# Mutating a minibinder against a Peptococcus anti-sigma regulatory factor

The starting design is an 88-residue minibinder whose third and fourth helices lie against a largely helical site on its target, an anti-sigma regulatory factor (Ser/Thr protein kinase) from Peptococcus.

Target sequence: MTAMQLYDIQDISPCIQRVMAAPQLAHACPERLNDLKLCLYELLGNALLHTTGKVILTCRFEADSVRISVRQTGAWQGEAIDGCAHCLEAGLTDENGRGLYLVRCLSDEFQYLKGSQDMRIRIQLV

Starting design: MTLEEKLYELIKEVAPYAGNREKQHEIVKEKLEELYGDKELASFLAIVFLRNYELTLGDNPSDESVKIASRWMANTIDKVVKPYRKNQ

This is the structural model for those sequences.
């Protein structure tokens, strides 16, 4: 399990490079690695845009998948996104929801834990 | 022409406008609107295209890197379009 802290938007690219260099990803399908990269970009950008505190990225590498948690430690100003139909409508007409719609389309599991301000995904890598 | 081949040509069309994100966005949105006939979908897919472009291609990308990027973009766009059309 890998945890990283981000404080502003300039931290995103180095953070993603570190995740993508993880040896646990050496056997992953290249297409799914590209999907993971896109998901990381959108999740971290969304969290940093809407928080007053630091963002904590946690990666848990499983045999065939990776679980990503993006947690905000400050006040979150964005809308909660529930259900596929709501995300689709928000993603096409509302800039705040567009990136999360992409994440929902690319991930195999998507969950928002409102109480801890924690957005979680799982991406199958094989 | 496949989606992958259309995206390859679109990458080549926007590459000269590196540093002019607004112009690149205009070009991509117009082409995707032609392809899908849906302004809202095209607007969103242009964002998806350009973010994938930024994350996978550097300055003066090789023809091989453009081919790989067009394949991954096609796959990403399909994953967006399929659920969108199911909800129409």
């Amino acid at each position: 399990m890998t945890a990283m802290q981000l404080y502003d938007i300039q931290d995103i690219s180095p953070c993603i490079q570190r995740v993508m260099a993880a040896p646990q990803l050496a056997h992953a399908c290249p297409e799914r690695l590209n999907d993971l990269k896109l998901c990381l970009y959108e999740l971290l950008g969304n969290a940093l845009l809407h928080t007053t505190g630091k963002v904590i990225l946690t990666c848990r590498f499983e045999a065939d998948s990776v679980r990503i948690s993006v947690r905000q430690t400050g006040a979150w100003q964005g809308e909660a996104i529930d259900g596929c139909a709501h995300c689709l409508e928000a993603g096409l007409t509302d800039e705040n929801g567009r990136g999360l719609y992409l994440v929902r389309c690319l991930s195999d599991e998507f969950q928002y834990l409102k109480g801890s301000q924690d957005m979680r995904i799982r991406i199958q890598l094989v | 022409m496949t989606l992958e081949e259309k995206l390859y040509e679109l990458i080549k069309e926007v590459a000269p406008y590196a540093g002019n994100r607004e112009k690149q966005h205009e070009i991509v949105k117009e082409k995707l609107e032609e392809l899908y006939g849906d302004k809202e979908l095209a607007s969103f897919l242009a964002i998806v295209f350009l973010r994938n472009y930024e994350l996978t291609l550097g300055d003066n990308p090789s023809d091989e890197s453009v081919k790989i990027a067009s394949r991954w973009m096609a796959n990403t766009i399909d994953k967006v379009v399929k659920p969108y059309r199911k909800n129409q």

From helix 3, binder Phe44 rests against target Leu92, Arg98, Tyr101 and Leu102, while binder Leu55 covers target Lys37, Leu38 and Tyr41. From helix 4, binder Trp72 meets target Pro30, Glu31 and Asn34. Salt bridges join binder Arg51 to target Glu42, and binder Lys79 to target Glu31 and Asp35.

Every structure and every effect on binding described here is computed rather than measured. All mutations are in the binder, and each variant is made from and compared with the baseline, the best design so far.

## Variant 1

Does p.Asn87Tyr confer improved recognition of the target?

Prediction: No, recognition is essentially unaffected. Asn87, on helix 4, has no steady partner, whereas tyrosine reaches target Leu88. Binder Glu40 also gains contacts with target Leu92 and Thr93. These additions appear to count for little, and the baseline stays.

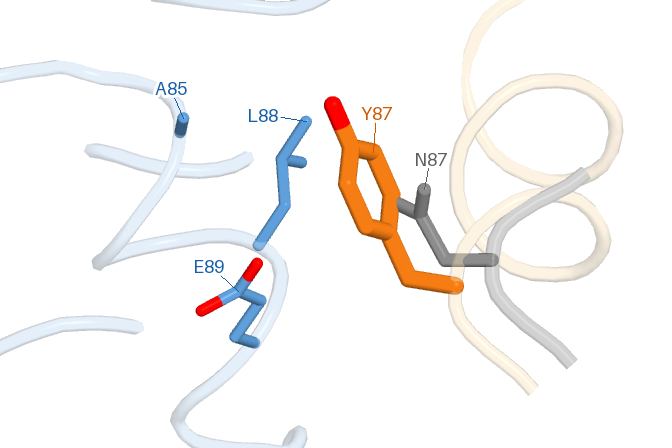
Close-up of p.Asn87Tyr (old side chain gray, new orange) with target Ala85, Leu88 and Glu89 (blue). The close-ups each come from a single predicted structure, whose polar contacts are dashed; a bond that most other predictions lack is treated as absent in the text.

## Variant 2

Is combining p.Ser43Arg, p.Leu55Pro and p.Lys79Arg deleterious to binding?

Prediction: Yes, severely, and no reliable bound arrangement emerges. In the baseline, Ser43 only grazes target Arg98, and Leu55 and Lys79 sit firmly in the interface. Proline could disrupt helix 3, and Arg43 could repel the target's arginine, but neither cause is isolated.

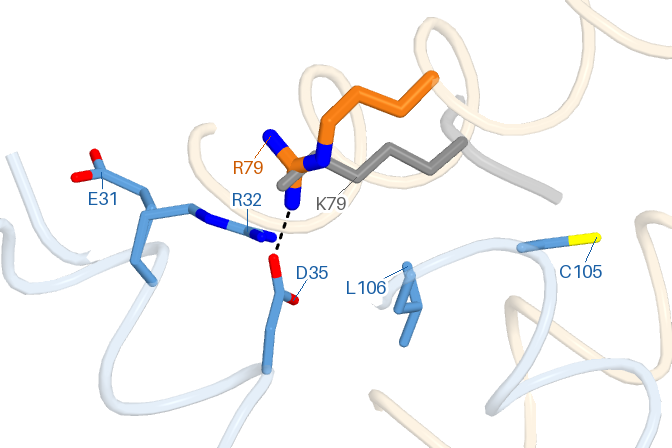
Close-up of p.Lys79Arg with target Glu31, Arg32, Asp35, Cys105 and Leu106.

## Variant 3

Suppose someone swapped in p.Trp72Tyr, p.Lys79Glu and p.Tyr84Leu. Would that be an upgrade?

Prediction: No, a steep downgrade, with the binder's placement uncertain. Glu79 would put a negative charge where lysine pairs with target Glu31 and Asp35. Repulsion is plausible, although the smaller replacements for Trp72 and for Tyr84, which touches target Leu92, may contribute.

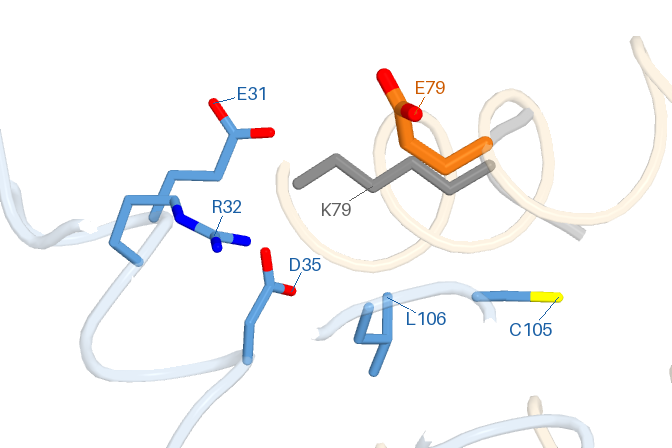
Close-up of p.Lys79Glu, laid onto the baseline's pose, with target Glu31, Arg32 and Asp35.

## Variant 4

Would exchanging the baseline for p.Val28Ala improve our hit?

Prediction: Yes, an improvement, and it becomes the baseline. Neither valine nor alanine at this helix 2 position steadily touches the target. Binder Glu40 gains contact with target Leu92, but it also does so in variant 1 without benefit, so the contacts leave the gain unexplained.

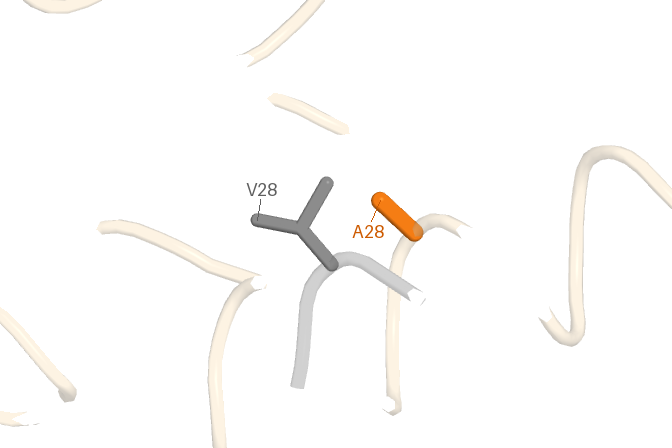
Close-up of p.Val28Ala, with no target residue near enough to draw.

## Variant 5

How does the variant with p.Glu40Gln, p.Leu55Lys and p.Thr76Pro compare with the baseline in predicted affinity?

Prediction: It falls far short and finds no convincing docked position. The original Glu40 touches target Leu92, and Thr76 touches target Leu106. Proline may distort helix 4, while Lys55 would bring a positive charge toward target Lys37. Their effects cannot be separated.

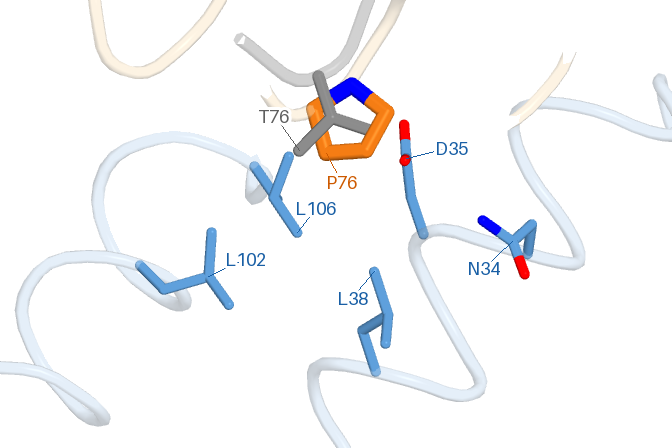
Close-up of p.Thr76Pro with target Asp35, Leu38 and Leu106.

## Variant 6

How does p.Pro83Phe alter the way the binder recognises the target?

Prediction: Recognition improves, and the mutation is carried forward. Proline, in helix 4, merely brushes target Tyr101 and Cys105. Phenylalanine lies against both and against target Arg104. The ring probably covers an underused surface, and removing proline may also suit the helix. The gain comes despite binder Leu55 and Val80 losing backbone hydrogen bonds to the target.

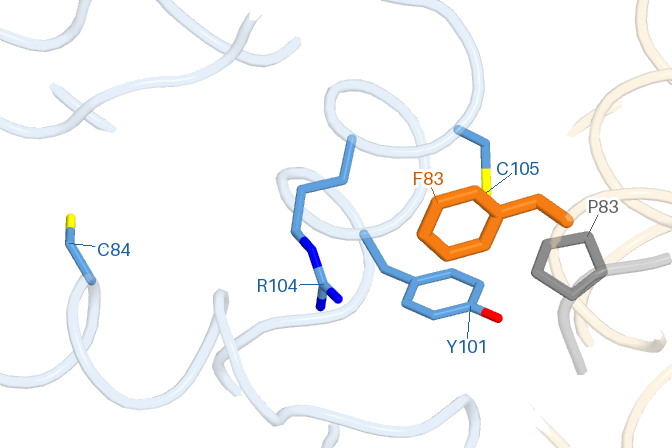
Close-up of p.Pro83Phe with target Tyr101, Arg104 and Cys105.

## Variant 7

Does p.Asn52Gly confer improved recognition?

Prediction: No, recognition worsens sharply. Asn52 rests on target Leu38, and glycine has no side chain to take its place. Binder Trp72 picks up target Asp35 and Leu38 without rescuing the variant. A gap in the interface and a more flexible helix 3 are both plausible causes.

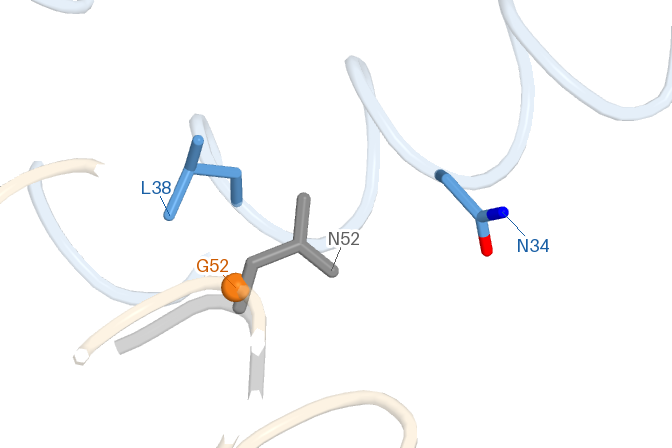
Close-up of p.Asn52Gly with target Asn34 and Leu38.

## Variant 8

Is p.Val80Ile deleterious to binding?

Prediction: No, it is about neutral. Valine touches target Cys105, and isoleucine extends to target Leu102 as well, while binder Leu55 loses target Leu38. This nonpolar spot seems to accept an extra carbon without rewarding it, so Val80 stays.

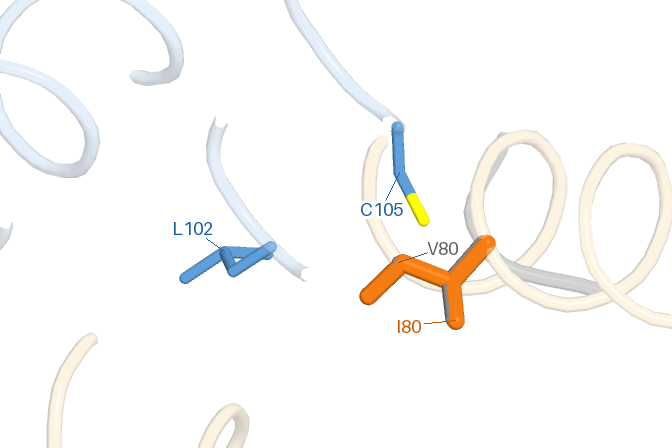
Close-up of p.Val80Ile with target Leu102 and Cys105.

## Variant 9

Suppose someone swapped in p.Phe83Trp. Would that be an upgrade?

Prediction: No, a downgrade. Tryptophan meets the same target residues as phenylalanine (Tyr101, Arg104 and Cys105), while binder Leu41 loses target Leu92. The larger ring gains no partner and may shift the binder slightly.

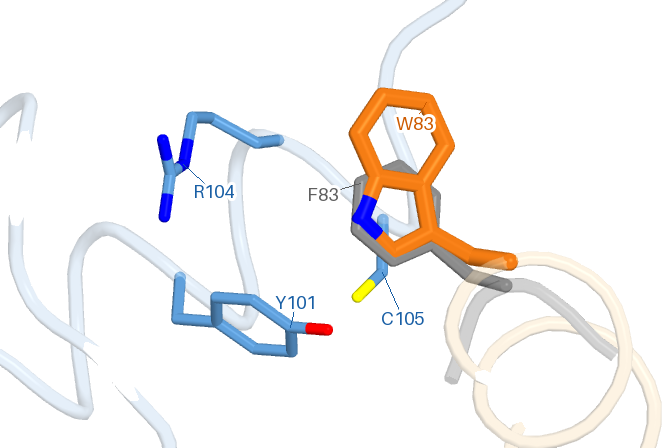
Close-up of p.Phe83Trp with target Tyr101, Arg104 and Cys105.

## Variant 10

Would exchanging the baseline for p.Glu40Asp improve our hit?

Prediction: No, it is a lateral change. Both acidic side chains touch Thr93 in a target loop, so the shorter reach appears unimportant. Glu40 is retained.

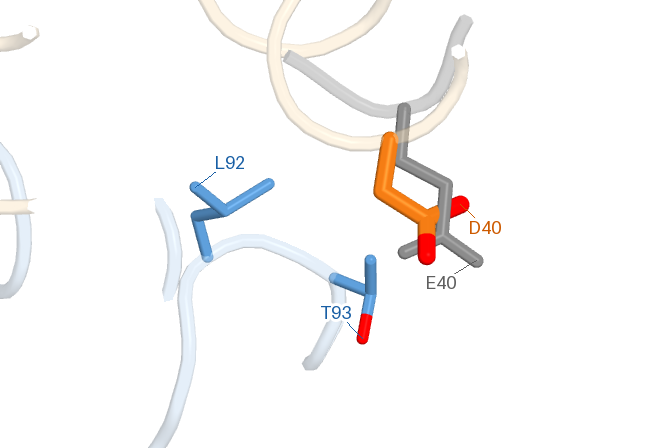
Close-up of p.Glu40Asp with target Leu92 and Thr93.

## Variant 11

How does p.Arg51Glu compare with the baseline in predicted affinity?

Prediction: It matches closely. Arginine lies against target Tyr41 and forms a salt bridge with target Glu42. Glutamate gives up both and puts like charges together, and binder Leu55 loses target Leu38. The baseline stays, but this tolerance suggests that the bridge contributes little.

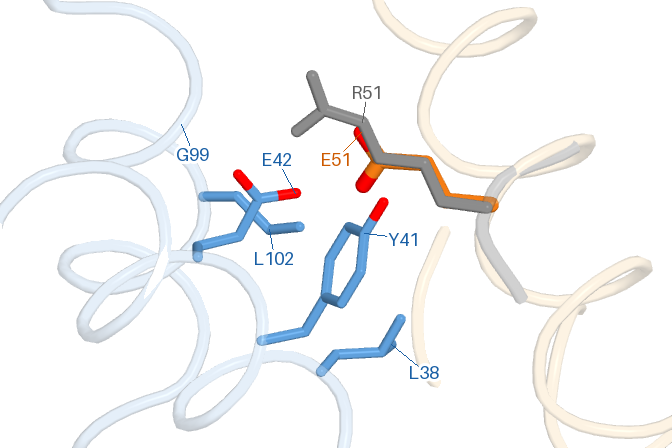
Close-up of p.Arg51Glu with target Leu38, Tyr41 and Glu42.

## Variant 12

How does p.Val80Lys alter recognition of the target?

Prediction: Recognition worsens greatly, leaving no dependable bound structure. Valine sits against target Cys105, near target Leu102 and Leu106. Since isoleucine is tolerated here, the likely problem is forcing a long, charged side chain into nonpolar surroundings.

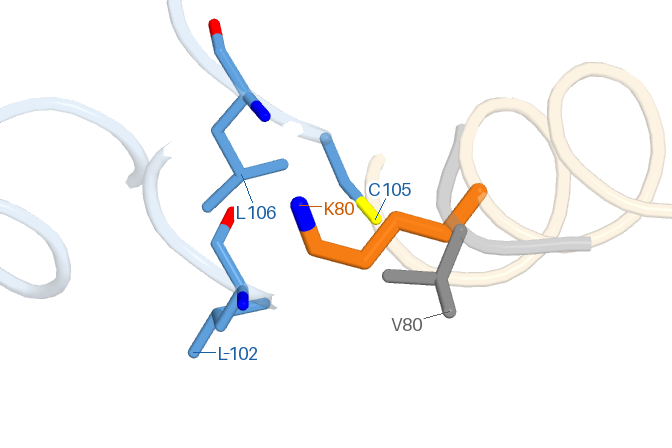
Close-up of p.Val80Lys, laid onto the baseline's pose, with target Leu102, Cys105 and Leu106.

## Variant 13

Do p.Leu41Phe, p.Phe44Leu and p.Leu55Val together confer improved recognition?

Prediction: No, recognition is much worse. Phe41 hardly reaches target Leu92, which leucine contacts, and Leu44 loses target Leu102. Val55 keeps target Leu38 and Tyr41 and adds Lys37. Elsewhere, binder Thr76 loses its hydrogen bond to target Asp35, though other polar contacts form. Poorer nonpolar packing may be responsible, but no single mutation can be blamed.

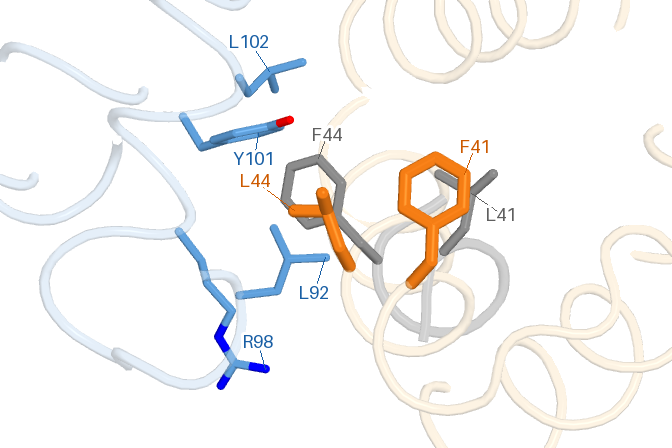
Close-up of p.Phe44Leu and p.Leu41Phe with target Leu92, Arg98, Tyr101 and Leu102.

## Variant 14

Is combining p.Ile47Asp, p.Trp72Arg and p.Tyr84Ile deleterious to binding?

Prediction: Yes, it is deleterious. Asp47 trades packing on target Arg98 for a salt bridge, Arg72 adds a bridge to target Glu31, and Ile84 touches target Tyr101 as well as Leu92. The contacts do not explain the loss, though the new charge pairs may not repay the cost of displacing water from them.

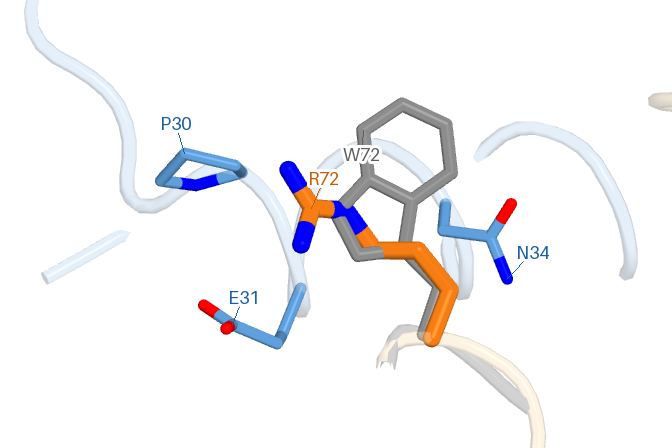
Close-up of p.Trp72Arg with target Pro30, Glu31 and Asn34.

## Variant 15

Suppose someone swapped in p.Thr56Asn, p.Trp72Leu and p.Asn75Ser. Would that be an upgrade?

Prediction: Yes, an upgrade, and all three enter the baseline. Thr56 only skims target Asn34, whereas asparagine forms a hydrogen bond with it. The smaller Leu72 still covers target Pro30, Glu31 and Asn34, and Ser75 still touches target Glu31. The new bond or the reduced bulk could help, but the credit belongs to the set.

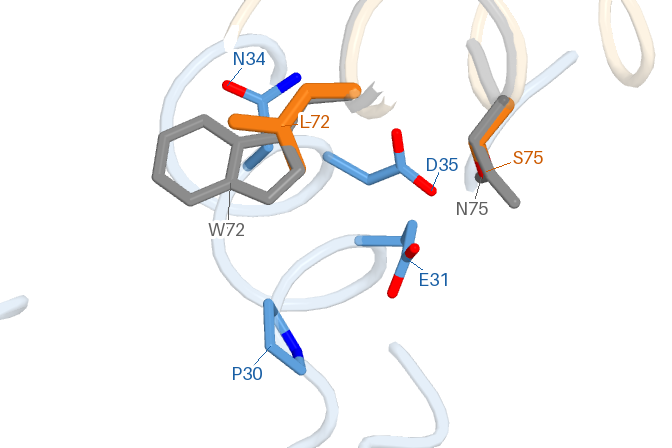
Close-up of p.Trp72Leu and p.Asn75Ser with target Pro30, Glu31, Asn34 and Asp35.

## Variant 16

Would a variant with p.Ile47Val, p.Arg51Met and p.Leu55Ile improve our hit?

Prediction: No, it is a sideways move and is not adopted. Val47 loses target Arg98. Met51 exchanges the salt bridge for packing on target Leu38 and Leu102, and Ile55 adds target Tyr41 to its contacts with Lys37 and Leu38. The changes may offset one another, or each may matter little.

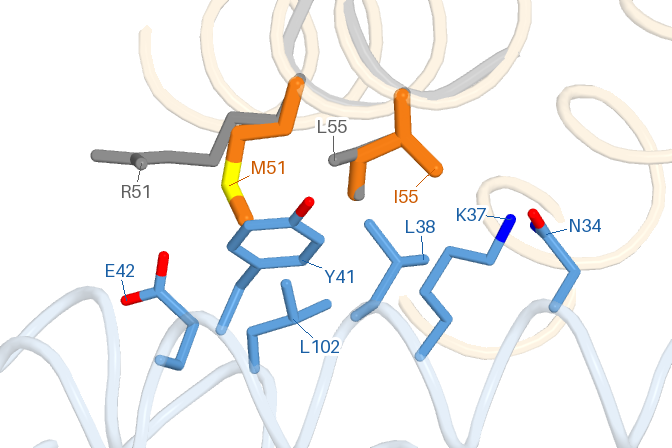
Close-up of p.Leu55Ile and p.Arg51Met with target Lys37, Leu38, Tyr41, Glu42 and Leu102.

## Variant 17

How does p.Arg51Met alone compare with the baseline in predicted affinity?

Prediction: The two are closely matched, so Arg51 remains. Methionine again lies against target Leu38, Glu42 and Leu102. Neither this wider packing nor the lost salt bridge appears decisive.

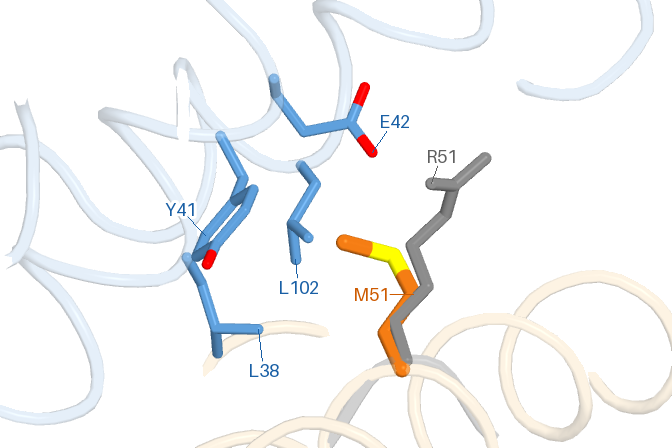
Close-up of p.Arg51Met with target Leu38, Tyr41, Glu42 and Leu102.

## Variant 18

How does p.Arg51Glu alter recognition in the current baseline?

Prediction: Recognition is practically unchanged, and the baseline stays. Glutamate touches target Tyr41 and sits near the like-charged target Glu42, with no salt bridge. Positive, neutral and negative side chains all fare similarly, suggesting a permissive position.

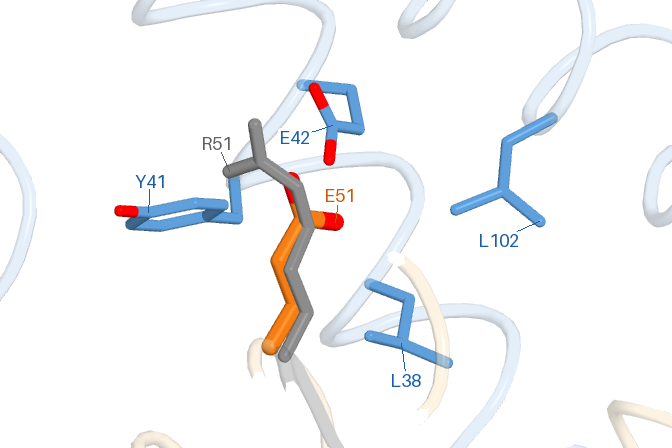
Close-up of p.Arg51Glu with target Leu38, Tyr41, Glu42 and Leu102.

## Variant 19

Do p.Leu55Glu, p.Ser75Leu and p.Lys79Arg together confer improved recognition?

Prediction: No, recognition deteriorates badly. Glu55 forms a salt bridge with target Lys37 but loses target Leu38, and binder Val48 loses target Leu102. Leu75 still touches target Glu31. Arg79 keeps the bridge to target Asp35 while pressing against the positively charged target Arg32. Lost nonpolar contact and repulsion could both contribute.

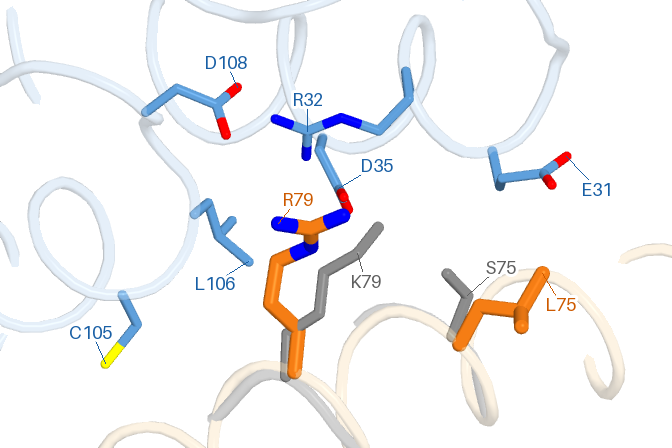
Close-up of p.Lys79Arg and p.Ser75Leu with target Glu31, Arg32, Asp35 and Leu106.

## The resulting design

The overall best is variant 15, which carries p.Val28Ala, p.Thr56Asn, p.Trp72Leu, p.Asn75Ser and p.Pro83Phe. Its interface is modelled with confidence, and it is predicted to bind far better than the starting design.

Final sequence: MTLEEKLYELIKEVAPYAGNREKQHEIAKEKLEELYGDKELASFLAIVFLRNYELNLGDNPSDESVKIASRLMASTIDKVVKFYRKNQ

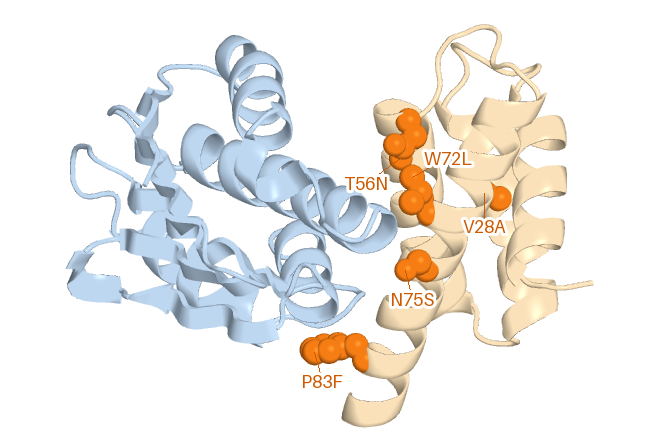
The whole final complex, with the target pale blue, the binder pale orange and the side chains that differ from the start as orange spheres.

## What this target wants from a binder

The predictions favor nonpolar coverage of the target's Leu92 loop and its helix from Arg98 to Leu106, supplied by binder Leu41, Phe44, Val48, Val80, Phe83 and Tyr84. Single mutations support phenylalanine over proline or tryptophan at binder position 83, and valine or isoleucine at 80.

Around target Glu31, Asn34 and Asp35, they favor a polar network. Binder Asn52 and Asn56 form hydrogen bonds with target Asn34, binder Arg71 pairs with target Glu31, and binder Thr76 and Lys79 engage target Asp35. Nearby, leucine suits binder positions 72 and 55, and isoleucine also appears acceptable at 55. Binder position 51 tolerates varied chemistry, and 40 takes either acidic residue.

The clearest things to avoid are glycine at binder position 52 and lysine at 80. Introducing proline into the interface helices, placing a charge at 55 and replacing Lys79 also look risky, although these occur only in combinations. An extra contact or salt bridge does not by itself mean better predicted binding.